The target was the molecular chaperone DnaK from Microbacteriaceae, possibly a single domain of it.

Target sequence: MTGTSGDPSPVEALEARRTQLLRDAGVADARLADIRSTRASGSDDDEHDPEGETLSAQWSQAEGLRVGLAQELAELDRALERVAAGTYGICARCGRPIGDERLAARPTAELCIACARAAEARR

Starting minibinder sequence: SAEARRLELIAKYKLEFTKAAVKFRNGELLRRMERRMRRALRELRKLSLKVYRKYLRMFRMNKPTVARQRRARGGGKGASQ

Modelled complex:
């Protein structure tokens, strides 16, 4: 692991992650379209297949993934906006730095770990 | 699809704005970076007024953080006054 001088900037790292998430969202959308097409054709004869997933269960799983990907894409968009505004890496609640290790693990983090834990406890 | 292309272009110009804004804030190539931000804003306005208004607000808030020291060090010509 050489800490080379070519380390990507926050903008480059966020853009790369966004590109991957858009690819994943396209896969999820294609899956939902396939399931919808199967239902419309009336060819779903495996609703009672106990060894396979029902079409309803497959749809629920793909929809859940799609929702999660959309949420993460929105987080990336907000992170890029913070870069544009000059506030990236600053905790939105306390104003202290979020920290390089936390940002490496979660580039879209808006809160430092202490404030994030406090927010989770209030839920 | 046309909507997918529109979303791609919005993302492109958001990114172009953001890269220029970082350099502008750092005092790098101020006039060129300002032109890039303004160009990105013009393109965003064509694609989404909502996104345009948000990025216009960011543009008005941008100011160089380092340029003041560099201008003083760099010989201090009163700009073209």
């Amino acid at each position: 692991m050489t800490g080379t001088s070519g380390d990507p900037s926050p903008v480059e790292a966020l853009e790369a992650r966004r590109t991957q998430l858009l690819r994943d969202a396209g896969v999820a959308d294609a899956r939902l379209a396939d399931i919808r097409s199967t239902r419309a054709s009336g060819s779903d004869d495996d609703e009672h297949d106990p060894e396979g997933e029902t079409l309803s269960a497959q749809w629920s799983q793909a929809e859940g993934l799609r929702v999660g990907l959309a949420q993460e894409l929105a987080e990336l968009d907000r992170a890029l906006e913070r870069v544009a505004a000059g506030t990236y890496g600053i905790c939105a609640r306390c104003g202290r730095p979020i920290g390089d290790e936390r940002l490496a693990a979660r580039p879209t983090a808006e809160l430092c770990i202490a404030c994030a834990r406090a927010a989770e406890a209030r839920r | 699809s046309a909507e997918a292309r529109r979303l791609e272009l919005i993302a492109k110009y958001k990114l172009e704005f953001t890269k220029a804004a970082v350099k502008f804030r750092n005092g790098e190539l101020l006039r060129r970076m300002e032109r890039r931000m303004r160009r990105a804003l013009r393109e965003l306005r064509k694609l989404s007024l909502k996104v345009y208004r948000k990025y216009l607000r960011m543009f008005r808030m941008n100011k160089p953080t380092v340029a003041r020291q560099r201008r003083a060090r760099g010989g201090g010509k009163g700009a073209s006054q």

Nothing was measured in a binding experiment, and all structures and outcomes described here are computed predictions.

## Mutant 1: Lys14Ser and Asn62Tyr

The first mutant combined Lys14Ser and Asn62Tyr, and was expected to reduce affinity sharply. In the starting design, Lys14 on binder helix 1 formed a salt bridge with target Asp77, while Asn62 on helix 3 only grazed target Ala84. Serine is short and uncharged, and tyrosine needs much more room than asparagine. The mutant could not be placed reliably on the target, and either mutation might have been responsible.

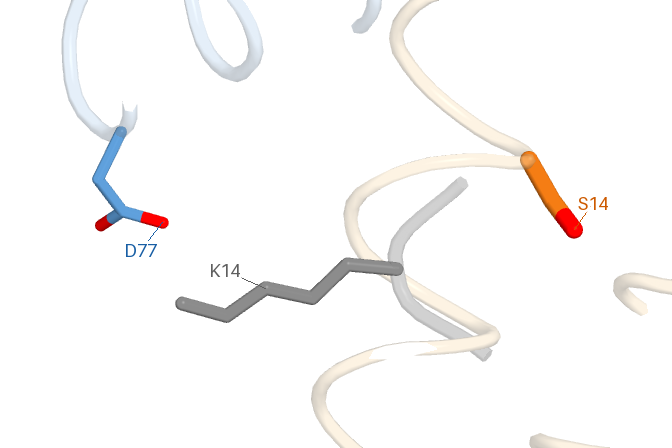
Lys14Ser near target Asp77, overlaid on the earlier design's pose, with the old side chain in gray, the new one in orange and target residues in blue. Throughout, dashed lines are the polar contacts of just the one model drawn; the text counts only contacts that most of the models share.

## Mutant 2: Arg25His

Arg25His gave a large predicted loss. From helix 1, the binder's arginine had hydrogen-bonded to the backbone of target Ala84 and rested against Gly86, where a target helix ends in a loop. Helix ends expose carbonyl oxygens that suit a positively charged donor. Histidine, shorter and mostly neutral, probably could not serve them, and no dependable binding arrangement emerged.

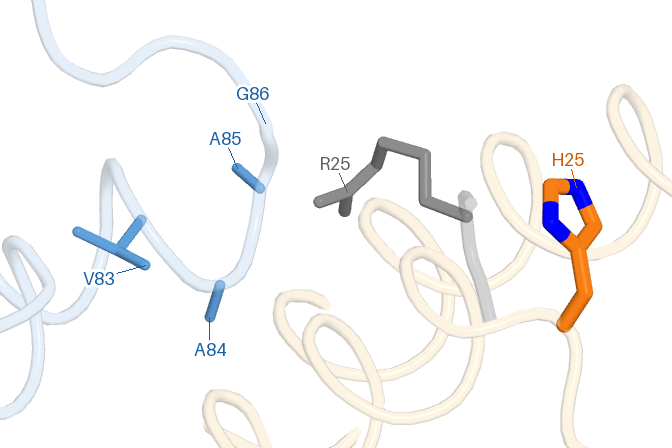
Arg25His superimposed on the earlier pose, with target Val83, Ala84, Ala85 and Gly86.

## Mutant 3: Leu15Gln and Tyr55Phe

Together, Leu15Gln and Tyr55Phe were expected to reduce affinity greatly. Leu15 on binder helix 1 had lain against target Glu15, and Tyr55 on helix 3 against target Glu81. One mutation made a hydrophobic side chain polar, and the other removed a hydroxyl while keeping the ring. The resulting complex was too uncertain to show which mattered.

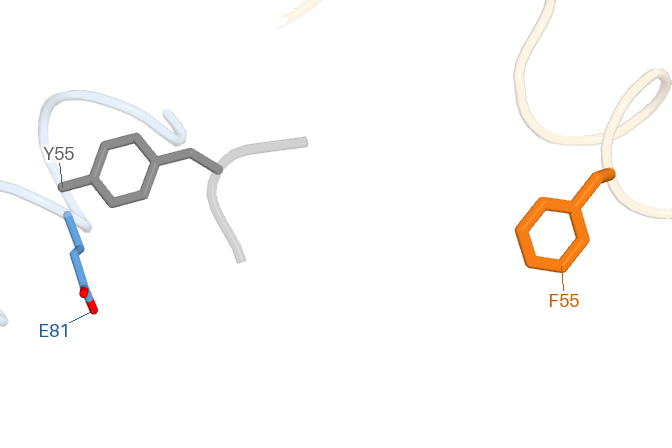
Tyr55Phe beside target Glu81, overlaid on the earlier pose.

## Mutant 4: Tyr55Asn

With Tyr55Asn alone, the predicted loss was large. A tyrosine ring offers a broad face to the carbon portion of a side chain such as target Glu81. Asparagine can form hydrogen bonds but covers far less surface. The mutant had no well-defined position on the target, suggesting that polarity could not replace the ring's packing.

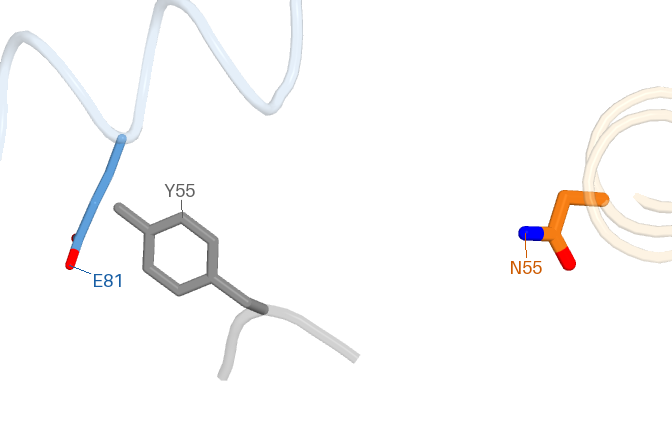
Tyr55Asn and target Glu81, shown in the earlier pose.

## Mutant 5: Leu15Arg

Leu15Arg was expected to reduce affinity substantially. Because the binder's leucine touched target Glu15, a positive charge might have seemed a natural partner, yet no convincing complex was obtained. The neighborhood also includes the target's hydrophobic Val11 and Leu80 and its positive Arg18, which plausibly made it a poor home for arginine.

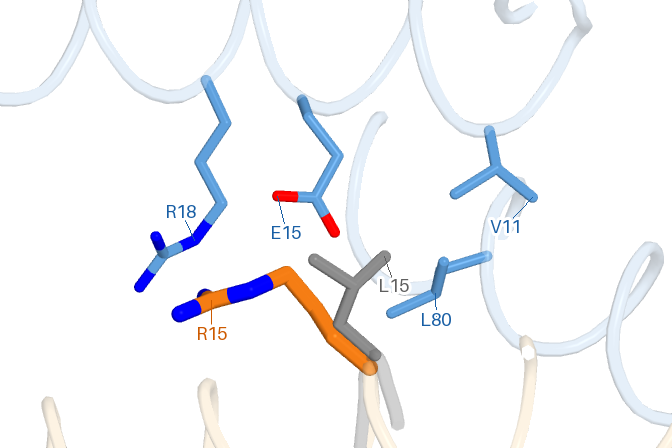
Leu15Arg among target Val11, Glu15, Arg18 and Leu80.

## Mutant 6: Arg25Ala

A large predicted loss followed Arg25Ala, and the binder's placement became uncertain. Alanine has no side-chain donor for the backbone of target Ala84 and little reach toward Gly86. Since so small a residue is unlikely to clash, the result pointed to the value of the arginine's own contacts.

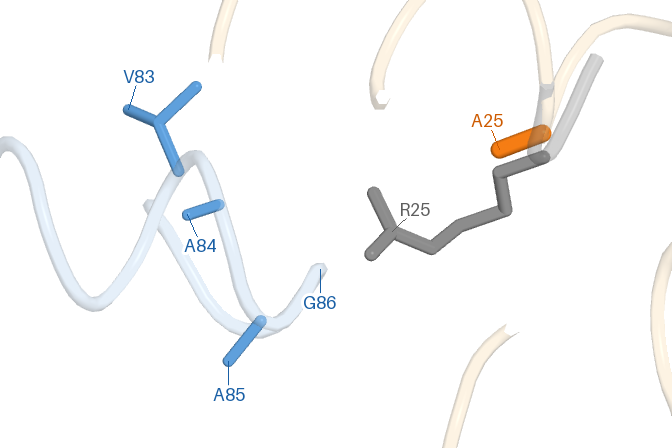
Arg25Ala laid over the earlier pose, near target Val83, Ala84, Ala85 and Gly86.

## Mutant 7: Thr18Met and Tyr55Arg

Pairing Thr18Met with Tyr55Arg was expected to reduce affinity severely. Thr18 on binder helix 1 had nestled against target Val83 and Ala84, where methionine would need more space. Arginine at binder position 55 could in principle pair with target Glu81, but at the price of the aromatic ring. With no trustworthy complex, the two effects could not be separated.

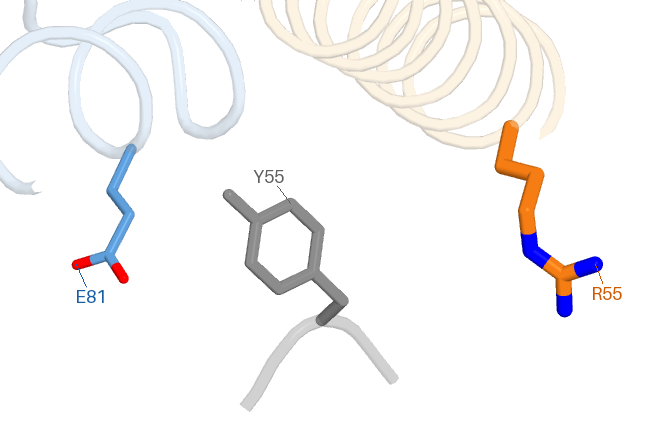
Tyr55Arg next to target Glu81, superimposed on the earlier pose.

## Mutant 8: Ala21Asp and Tyr55Phe

Ala21Asp with Tyr55Phe produced a large predicted loss and no clear binding mode. Ala21 on binder helix 1 had only brushed target Ala84, so aspartate may have brought an unpaired charge close to a nonpolar surface. Tyr55Phe again removed the hydroxyl near target Glu81, but it had a companion mutation both times, leaving its own effect unknown.

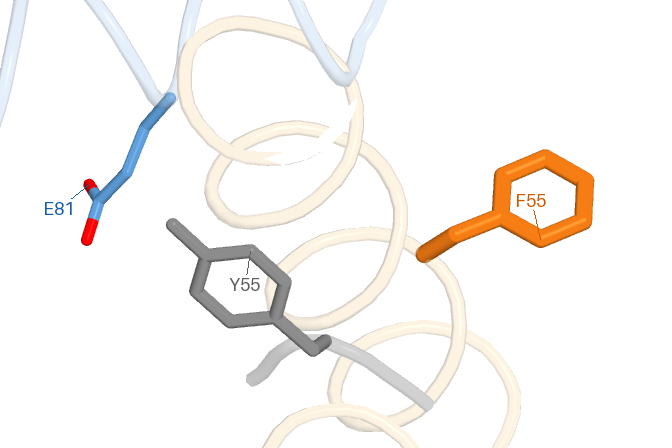
Tyr55Phe and target Glu81, drawn in the earlier pose.

## Mutant 9: Thr18Leu

On its own, Thr18Leu was expected to reduce affinity markedly. The binder's threonine had sat against target Val83 and Ala84, nonpolar residues that might appear to invite leucine. However, the mutant found no reliable seat on the target. The space probably suited a compact side chain, an idea also compatible with the earlier mutant carrying methionine here.

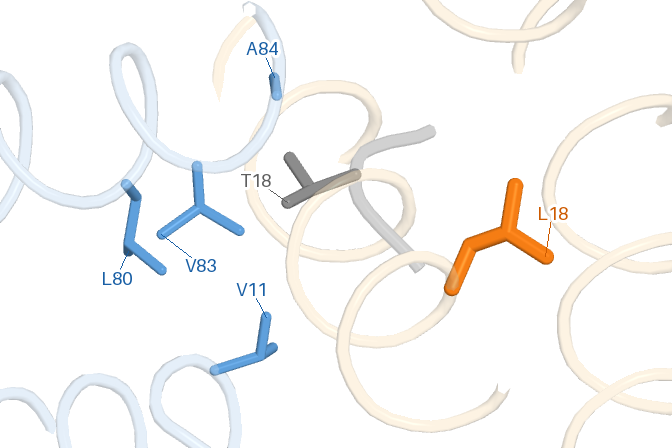
Thr18Leu overlaid on the earlier pose, with target Val11, Leu80, Val83 and Ala84.

## Mutant 10: Lys14Ala

For Lys14Ala, the predicted loss was again large, with the complex poorly defined. Alanine removed both the charge that had paired with target Asp77 and the long carbon chain carrying it. The starting design therefore appeared to depend on this lysine, although the mutation did not distinguish charge from length.

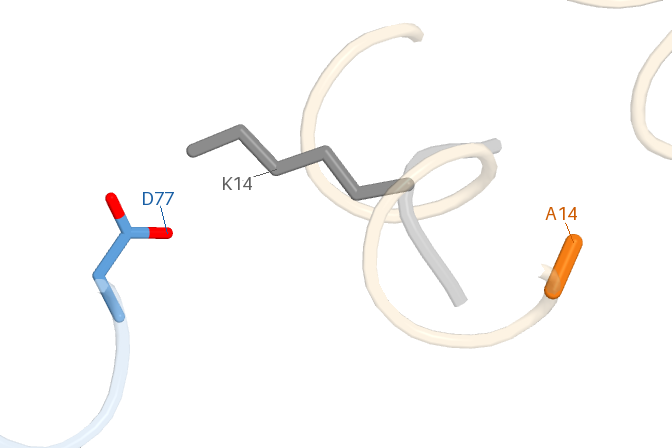
Lys14Ala opposite target Asp77, shown in the earlier pose.

## Mutant 11: Leu15Met and Arg25Gln

Leu15Met and Arg25Gln together were expected to reduce affinity considerably. Methionine kept a hydrophobic side chain where the binder had touched target Glu15. Glutamine kept a hydrogen-bond donor for the backbone of target Ala84, but with less reach and no charge. No credible complex formed. The other results at position 25 made Arg25Gln a suspect, without clearing Leu15Met.

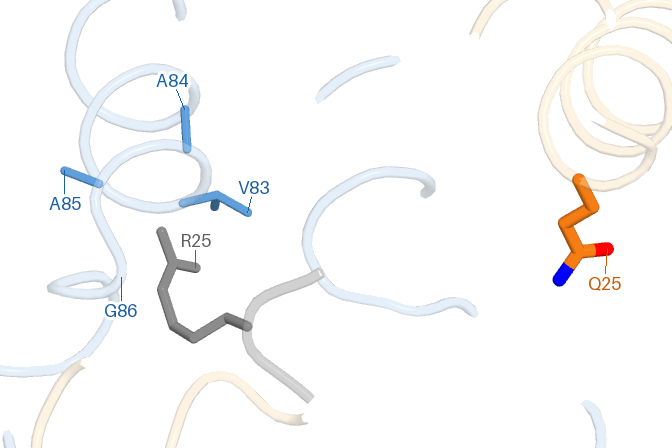
Arg25Gln superimposed on the earlier pose, beside target Val83, Ala84, Ala85 and Gly86.

## Mutant 12: Arg25Asn

Arg25Asn brought a large predicted loss. Asparagine is shorter still than glutamine, and the contacts with target Ala84 and Gly86 gave way to an unresolved binding mode. Every replacement at binder position 25 had sacrificed both length and a dependable positive charge, so one or both probably mattered. The starting sequence remained the working design.

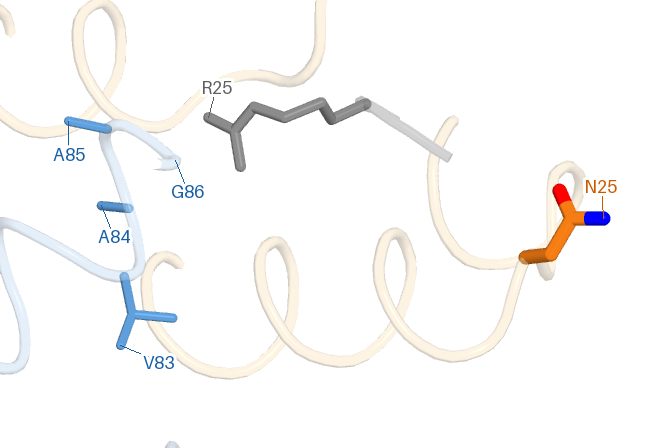
Arg25Asn in the earlier pose, with target Val83, Ala84, Ala85 and Gly86.

## Mutant 13: Ala2Glu and Leu29Asp

The combination of Ala2Glu and Leu29Asp was expected to enhance affinity, and it became the working design. Neither binder position, one at the start of helix 1 and the other in a loop, had a persistent target contact before or after. The salt bridge from binder Lys14 to target Asp77 even disappeared, so the contacts did not explain the result. Added negative charge might have steadied this very basic binder, but neither mutation was tested alone.

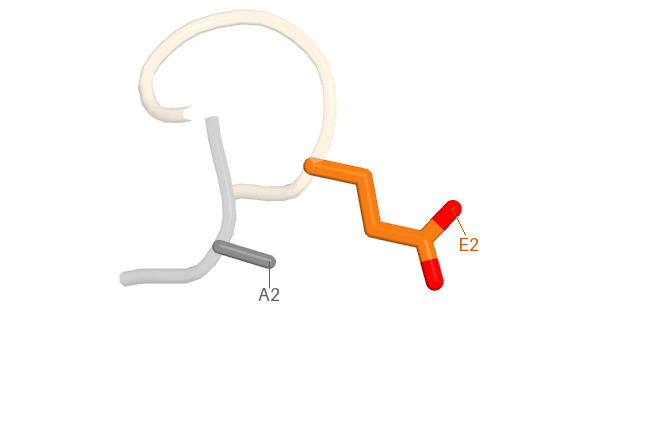
Ala2Glu, with no target residue near enough to be drawn.

## Mutant 14: Val22Ile

Relative to the new working design, Val22Ile gave a large predicted loss. Val22 on binder helix 1 had only skimmed target Val11 and Val83, whereas isoleucine pressed against both. That looked like better hydrophobic packing, and the contacts offered no evident reason for the outcome. The added bulk may have disturbed the fit nearby.

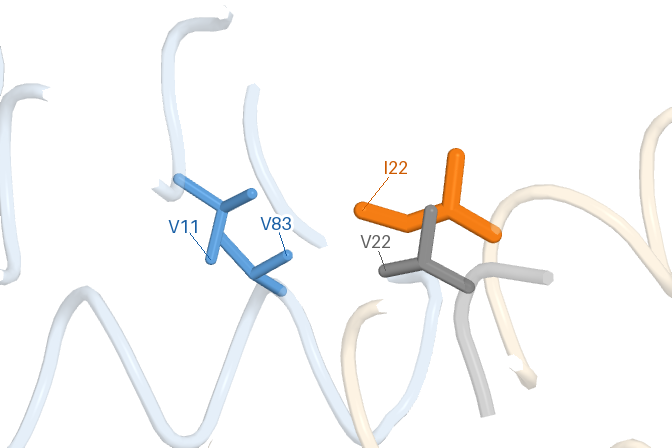
Val22Ile with target Val11 and Val83.

## Mutant 15: Lys54Val

Lys54Val was expected to reduce affinity strongly. Lys54 on binder helix 3 had both lain along target Glu81 and formed a salt bridge with it. Valine, short and neutral, kept no lasting contact with the target. The bridge between binder Lys14 and target Asp77 returned, but apparently could not compensate for letting go of Glu81.

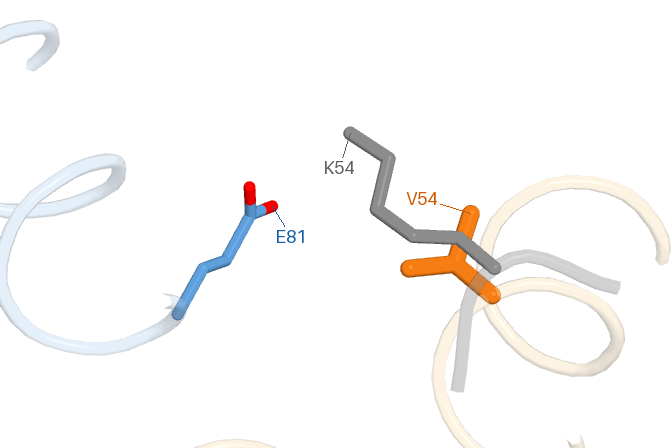
Lys54Val across from target Glu81.

## Mutant 16: Met58Arg

Met58Arg resulted in a large predicted loss. In the working design, Met58 on binder helix 3 touched target Glu81, Ala84 and Ala85. Arginine might have paired with the glutamate, but it also brought a bulky, charged group toward the alanines. That mismatch may explain why the mutant could not be positioned with any certainty.

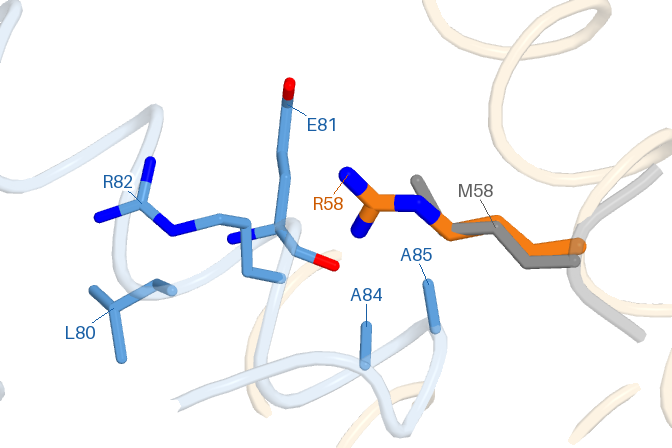
Met58Arg overlaid on the earlier pose, among target Leu80, Glu81, Arg82, Ala84 and Ala85.

## Mutant 17: Leu15Phe

Leu15Phe yielded a predicted gain and was carried forward into the working design. Where leucine had touched only target Glu15, the ring reached target Val11, Leu14, Glu15, Arg18 and Leu80. It seemed to fill a space between the target's helices, lined by hydrophobic residues and the carbon stems of charged ones. Glutamine, arginine and methionine had all lacked this aromatic ring.

Nearby, binder Glu8 gained a salt bridge with target Arg18, binder Lys14 paired again with target Asp77, and binder Thr18 met target Val11. These changes suggested that helix 1 had settled more snugly.

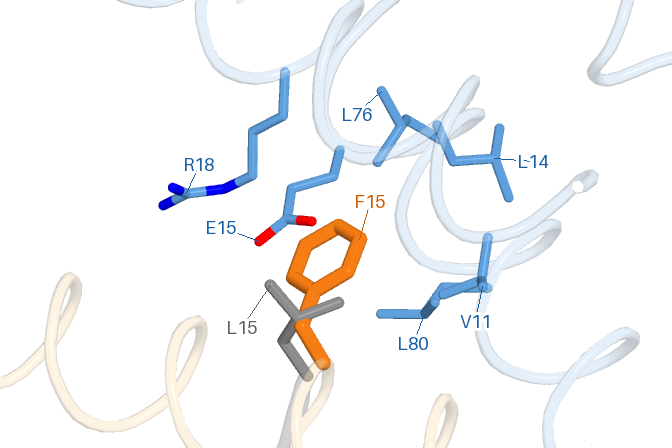
Leu15Phe surrounded by target Val11, Leu14, Glu15, Arg18, Leu76 and Leu80.

## Mutant 18: Met58Ala

Met58Ala was expected to enhance affinity, and it too joined the working design. Alanine gave up the methionine's contact with target Glu81 but still touched Ala84 and Ala85. Meanwhile, binder Tyr55 gained contact with target Ala84, and binder Met61 with target Ala85. A small side chain probably let helix 3 approach more closely, which also fitted the predicted loss with arginine at this position.

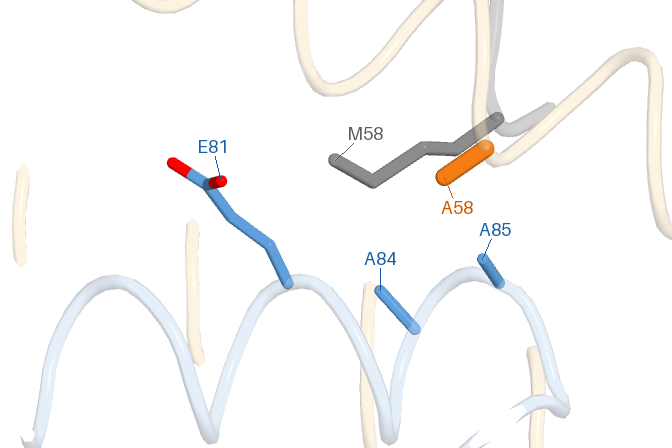
Met58Ala facing target Glu81, Ala84 and Ala85.

## Mutant 19: Tyr55Val

Tyr55Val led to a large predicted loss and was not kept. By then the binder's tyrosine spanned target Glu81 and Ala84, and with valine the complex was no longer well defined. Valine is hydrophobic but short, and also less comfortable in a helix. Taken with the asparagine result, this suggested that the site needed the ring's breadth.

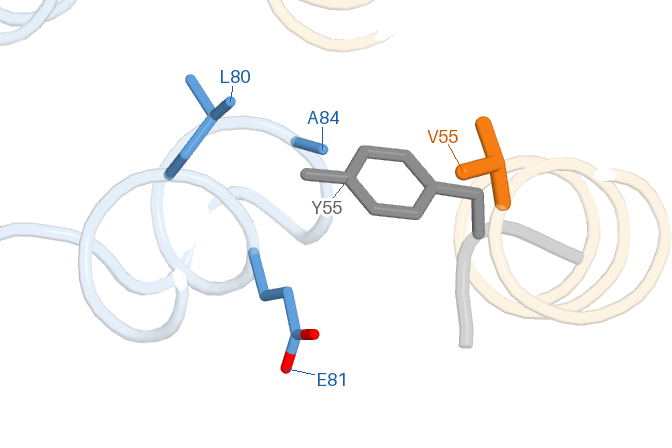
Tyr55Val superimposed on the earlier pose, near target Leu80, Glu81 and Ala84.

## What the predictions favored

The best design was mutant 18, carrying Ala2Glu, Leu15Phe, Leu29Asp and Met58Ala. It had a confidently modelled interface and a large predicted gain in affinity over the start.

Final sequence: SEEARRLELIAKYKFEFTKAAVKFRNGEDLRRMERRMRRALRELRKLSLKVYRKYLRAFRMNKPTVARQRRARGGGKGASQ

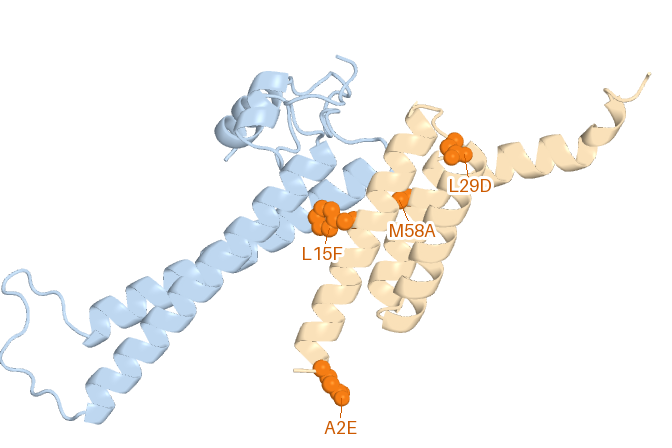
The whole final complex, with the target in pale blue, the binder in pale orange and side chains that differ from the start as orange spheres.

On binder helix 1, the predictions favored an aromatic ring at position 15, set among target Val11, Leu14, Glu15, Arg18 and Leu80. They favored a compact threonine at 18 against target Val11, Leu80, Val83 and Ala84, and a long, positive arginine at 25 to hydrogen-bond with the backbone of target Val83 and Ala84. Binder Lys14 paired with target Asp77 and touched Leu80. Binder Phe17 on target Ala84, and binder Lys19 on target Val11 and Glu15, also contributed contacts but were never varied.

On helix 3, the preferred residues were lysine at 54 for target Glu81, tyrosine at 55 across Glu81 and Ala84, and a small alanine at 58 against Ala84 and Ala85. Alongside them, binder Met61 rested on target Ala85, and binder Asn62 hydrogen-bonded to the backbone of target Ala84. Away from the interface, Glu2 and Asp29 were favored as a pair, for reasons that remained unclear.

The predictions argued against shortening and neutralizing binder Lys14, Arg25 or Lys54, replacing Tyr55 with a small residue, adding bulk at 18 or 22, and placing arginine at 15 or 58. Overall, they favored a binder that filled the space between the target's helices with a ring, left room around its alanines, and reached its acidic residues and helix end with long, positive side chains.